# Recognition of a MoaD/ThiS family protein by a minibinder

The target is a MoaD/ThiS family protein from the Terrabacteria group.

Target sequence: MQIEVSIPSMLRDCTKGKVKFPLEAQMLDEAISQIIIDYPLLRVHLYTESGELRKHVLIFYNDESIAWLERLDIPLQAGDRIMVFQAVSGG

Starting binder: NPGHIPSLKNPAEAVEQMIGIFRRAAAKKKETKMTLKHFRDLAEFIFGPKDGADVYEQLKGLPSANARLKILADVLEETVKRLRAQ

Modelled complex:
Amino acid sequence: MQIEVSIPSMLRDCTKGKVKFPLEAQMLDEAISQIIIDYPLLRVHLYTESGELRKHVLIFYNDESIAWLERLDIPLQAGDRIMVFQAVSGG
Amino acid sequence: NPGHIPSLKNPAEAVEQMIGIFRRAAAKKKETKMTLKHFRDLAEFIFGPKDGADVYEQLKGLPSANARLKILADVLEETVKRLRAQ
């Protein structure tokens, strides 16, 4: 399934200048992993060294944060969206 | 404090996307599976620790997660309008 990914514009240097880009994946958990595989420079901005999502980062699948979902092995549908948000902080 | 405009920790474009997300979720017949902790964390993400705590206080007494999402979207939309009017 081809889905749309958007990232904060402040991170566009990590994605070769793209704020929005298509991604091919079948499952949501695969899609989240594939974003980092395709754009490895994103990893340090989204995840801690222990692999946890940073507190100032949210990832939405359509209308829900992945933090609210009971599971991430969810089949994708064409036109689904993944949106990354980054809170502005002084640190 | 009626003169205080809450801070926003995200650019206006991202906030507009969040408003849309929350209103769509709140409009569904199926209740969104969010805990009070999820709302506290979300309010702090959007507004920062102090203003987020104040917003969370407005949400925690509401009867359902979808009611909280609606009010959160309302607070966000009003905040954007007030910031643009400055």

Every structure and outcome here reflects a computed prediction of the interface rather than a laboratory measurement.

## The helices and the target's aromatic residues

The first binder mutant, L42→W in helix 2, is a far poorer predicted binder than the starting design. Leucine rests against the target's W68, whereas the mutant cannot be placed on the target with confidence. The larger ring probably does not fit.

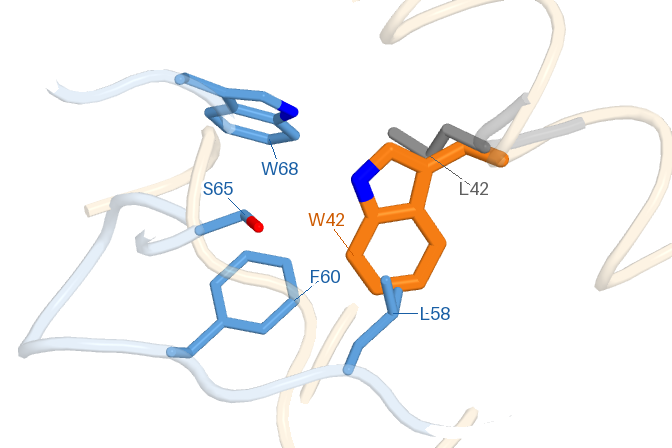
L42→W laid onto the earlier pose near target L58, F60 and W68, with the old side chain gray, the new one orange and target residues blue. Only one of the repeated predictions is pictured each time, with dashes for its possible hydrogen bonds; the text counts only contacts that most of the models share.

Pairing Q17→L with M18→R in helix 1 makes predicted affinity fall sharply. Both original residues lie against the target's F85, and no reliable pose remains. Burying arginine's charge may be the cost, but the two effects are not separated.

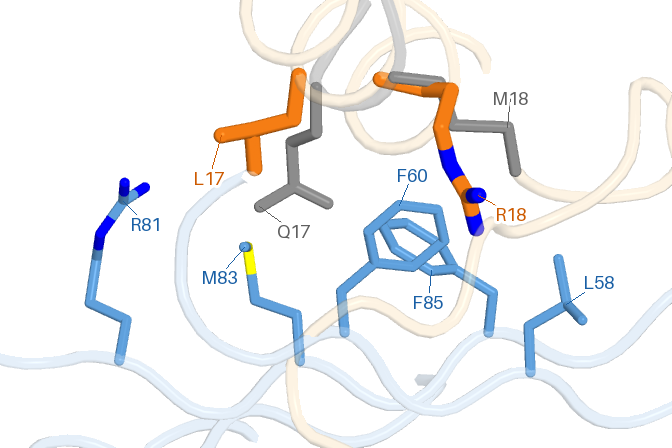
Q17→L and M18→R laid onto the earlier pose near target F60, M83 and F85.

M18→L gives a better predicted binder and becomes the running best. Leucine keeps methionine's contact with target F85 and also reaches F60, suggesting that a branched hydrophobic side chain fits these rings better. The gain comes despite the loss of a salt bridge from binder K28 to target D63.

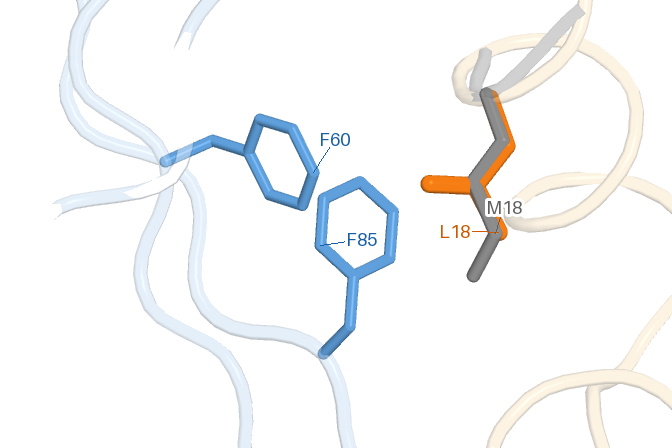
M18→L beside target F60 and F85.

Adding A14→D and Q17→M is predicted to destabilize the complex greatly. Alanine sits against target F85, while aspartate only grazes it, I7 and P8; residue 17 moves from target F85 to M83. Binder N10 and K28 gain polar contacts, but K9 loses its hold on target A87 and V88. A charge beside this nonpolar surface is a plausible, unproven cause.

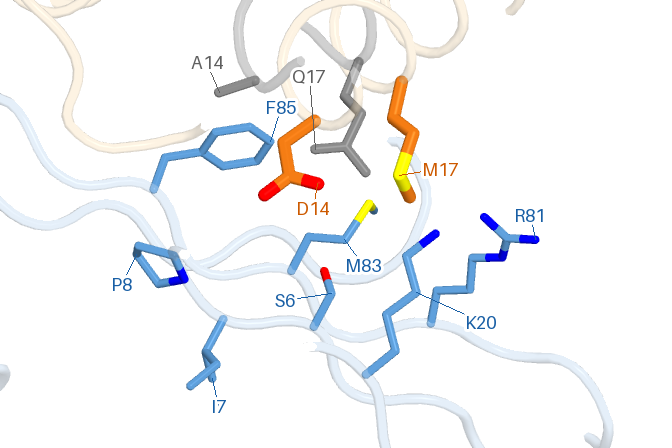
A14→D and Q17→M near target I7, P8, M83 and F85.

## Core and periphery

With L83→K in the binder's helix 4, predicted affinity falls steeply. Neither side chain steadily touches the target, and the one new contact, from binder P11 to target V88, does not explain the result.

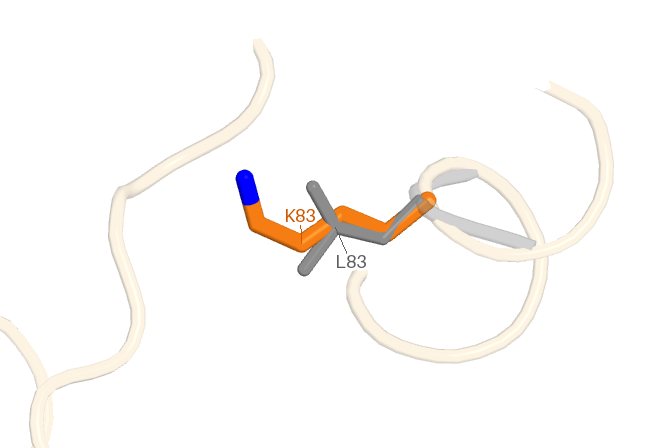
L83→K, with no target residue near enough to draw.

I21→N in helix 1 yields a much poorer predicted binder. Isoleucine spans the target's F60, D63, M83 and F85; with asparagine, the binding arrangement becomes uncertain. A polar amide probably cannot replace that largely hydrophobic packing.

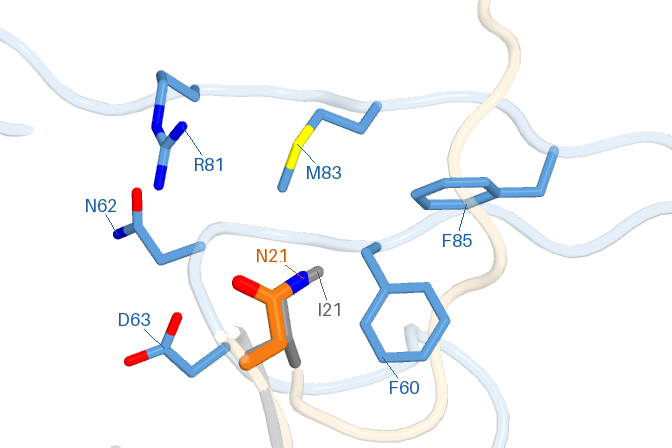
I21→N laid onto the earlier pose among target F60, D63, M83 and F85.

The loop mutation N10→D is predicted to destabilize the complex. Asparagine brushes target F85, Q86 and A87, while aspartate makes no lasting contact. The binder shifts, and its K9 loses both packing against target A87 and a backbone hydrogen bond to V88, which may account for the decline.

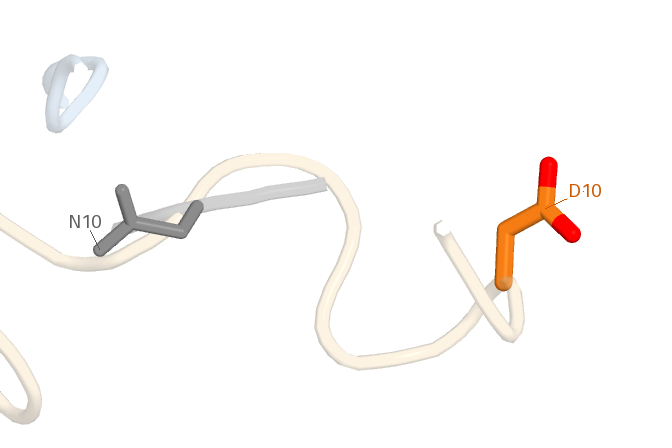
N10→D, with the old binder laid onto the new pose and no target residue near enough to draw.

Predicted affinity falls far below the running best with I21→R. Isoleucine's contacts around target F60 and F85 again give way to an unreliable pose. Although arginine could in principle pair with target D63, both substitutions suggest that this site needs a nonpolar side chain.

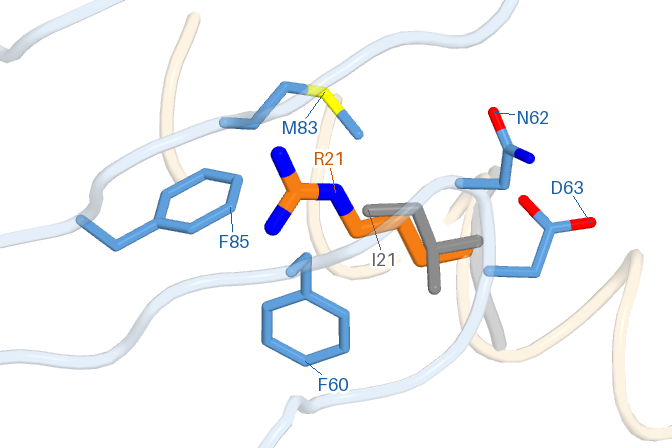
I21→R laid onto the earlier pose among target F60, D63, M83 and F85.

## Around the target's A67 and W68

Together, A12→L and H38→Q are predicted to stabilize the complex, and both join L18 in the running best. Residue 12 in helix 1 has no steady target contact before or after. In helix 2, glutamine retains histidine's packing against target W68 and adds a hydrogen bond to the A67 backbone. Binder K28 regains its salt bridge, while K9 leaves target A87. The new hydrogen bond may contribute, though neither mutation is tested alone.

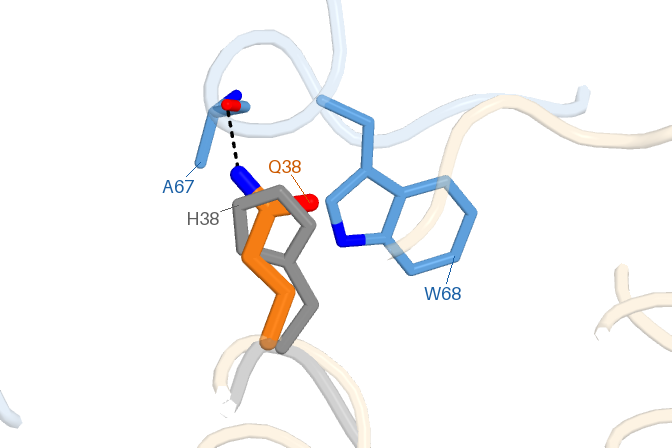
H38→Q beside target A67 and W68.

Q38→M makes a far poorer predicted binder. Methionine still touches target W68, but lacks glutamine's amide and loses the bond to A67. This single change suggests that the hydrogen bond matters and that packing alone does not replace it.

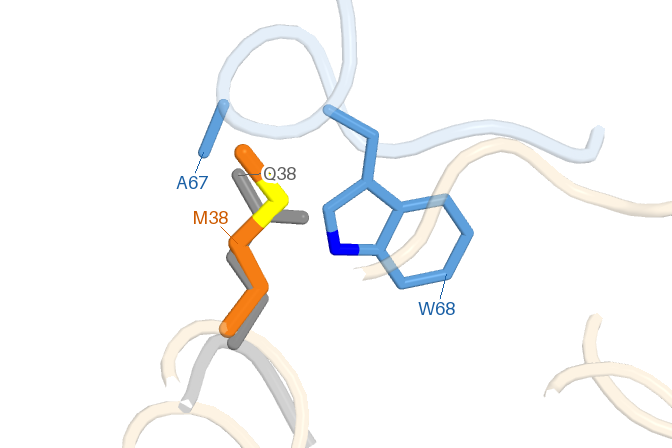
Q38→M beside target A67 and W68.

## The binder's loops and helix 1

Predicted affinity rises with N10→L, which is carried into the running best. Where asparagine only skims the surface, leucine settles against target F85 and Q86, probably extending the hydrophobic cover that helix 1 gives the F85 ring.

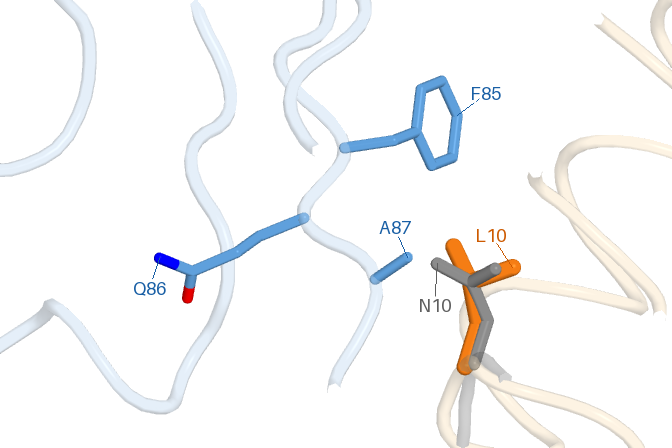
N10→L beside target F85, Q86 and A87.

The double mutant Q17→D, M34→F is a much poorer predicted binder. Residue 17 still meets target M83 and F85, and loop residue 34 still meets W68, so the contacts offer no explanation. Either a carboxylate against nonpolar groups or a rigid ring replacing flexible methionine could be responsible.

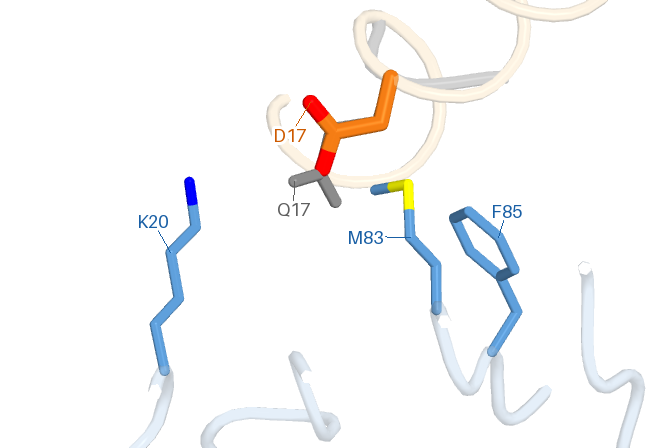
Q17→D near target K20, M83 and F85.

With the loop mutation K9→I, predicted affinity falls. The backbone hydrogen bond to target V88 persists, and isoleucine adds packing against A87. Meanwhile, binder L10 trades target F85 for A87. Added nonpolar contact is evidently no guarantee of a better prediction.

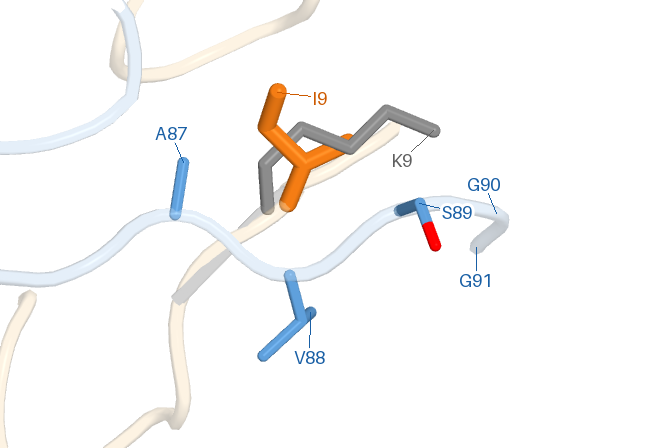
K9→I near target A87, V88 and S89.

K9→H leaves predicted affinity about the same, and the running best keeps lysine. The bond to target V88 survives, as it uses only backbone atoms. Binder L10 loses target F85 here too, so that loss alone cannot explain the isoleucine result.

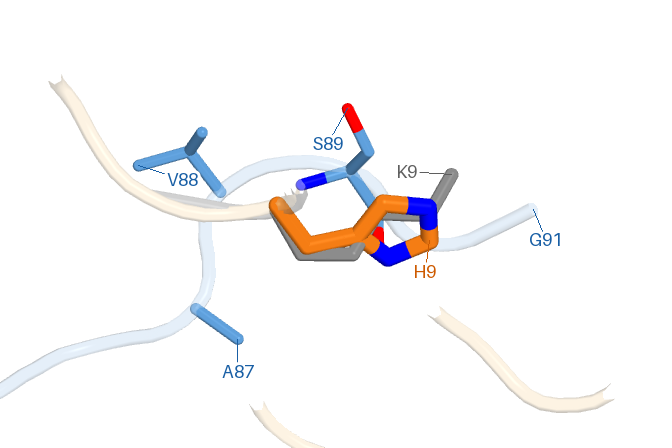
K9→H near target A87, V88 and S89.

Combining L10→Q with Q38→M is predicted to destabilize the complex severely. Residue 10 exchanges its packing against target F85 and Q86 for a hydrogen bond to the Q86 backbone, while residue 38 again loses its bond to target A67. Since Q38→M is very costly alone, the share due to L10→Q is unclear.

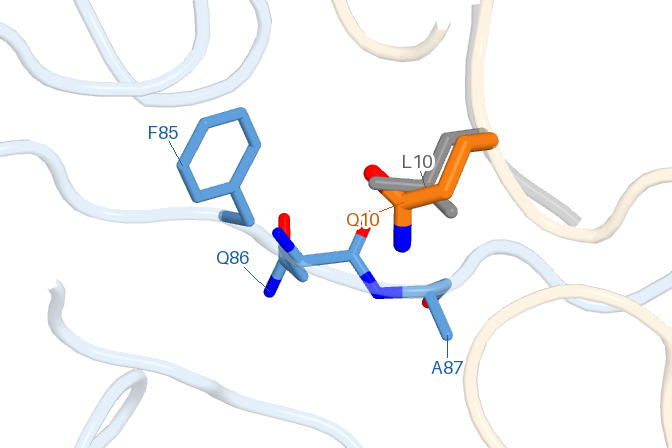
L10→Q beside target F85, Q86 and A87.

F22→Y in helix 1 brings a large fall in predicted affinity. Both rings lie against target F60, so the contacts do not distinguish them. The added hydroxyl may be crowded, or buried without a hydrogen-bonding partner.

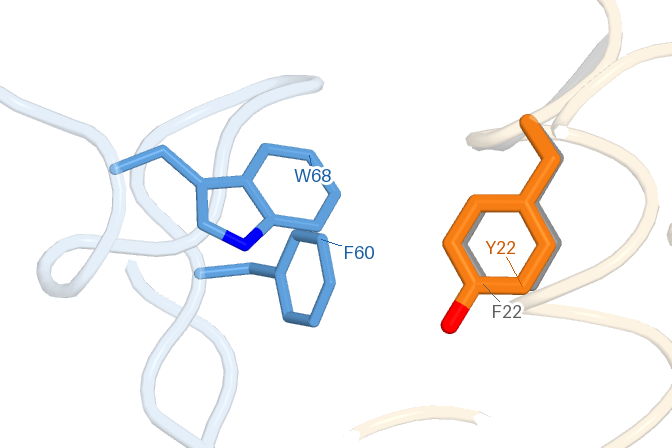
F22→Y near target F60 and W68.

## The interface as a whole

The overall best design carries N10→L, A12→L, M18→L and H38→Q. It is a far better predicted binder than the starting design, and its interface is modelled with confidence.

Final binder: NPGHIPSLKLPLEAVEQLIGIFRRAAAKKKETKMTLKQFRDLAEFIFGPKDGADVYEQLKGLPSANARLKILADVLEETVKRLRAQ

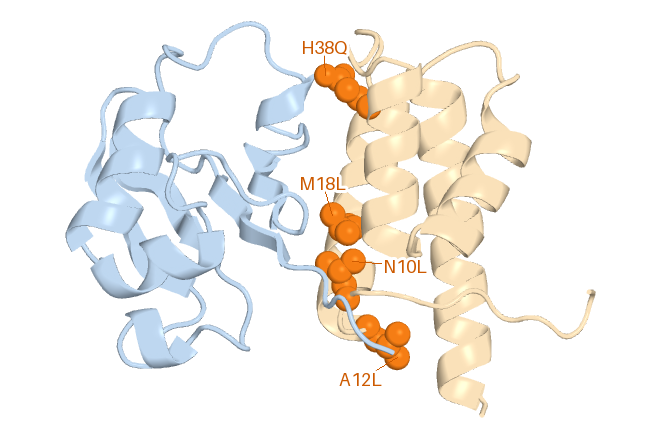
The final complex, with the target pale blue, the binder pale orange and side chains that differ from the start as orange spheres.

The predictions favor a closely fitted, mostly nonpolar face over the target's F60, M83 and F85. The binder supplies it with isoleucine at 21, leucine at 10 and 18, and phenylalanine at 22, alongside small A14 and neutral Q17. Binder F45, never varied, covers target H56 to L58 and F85 to A87.

At the target's W68, they favor leucine over tryptophan at binder position 42, and a glutamine at 38 that can also hydrogen-bond to the target's A67 backbone. Binder T32 and M34 complete this patch. Further polar links join the binder's K9 backbone to target V88, and its R24 and K28 to target D63, although neither salt bridge is tested directly.

The changes to avoid in the binder are polar or charged residues at 21, aspartate at 10, isoleucine at 9, tyrosine at 22, methionine at 38 and, away from the interface, lysine at 83. Charges at 14, 17 and 18 are also suspect, though that evidence comes only from double mutants.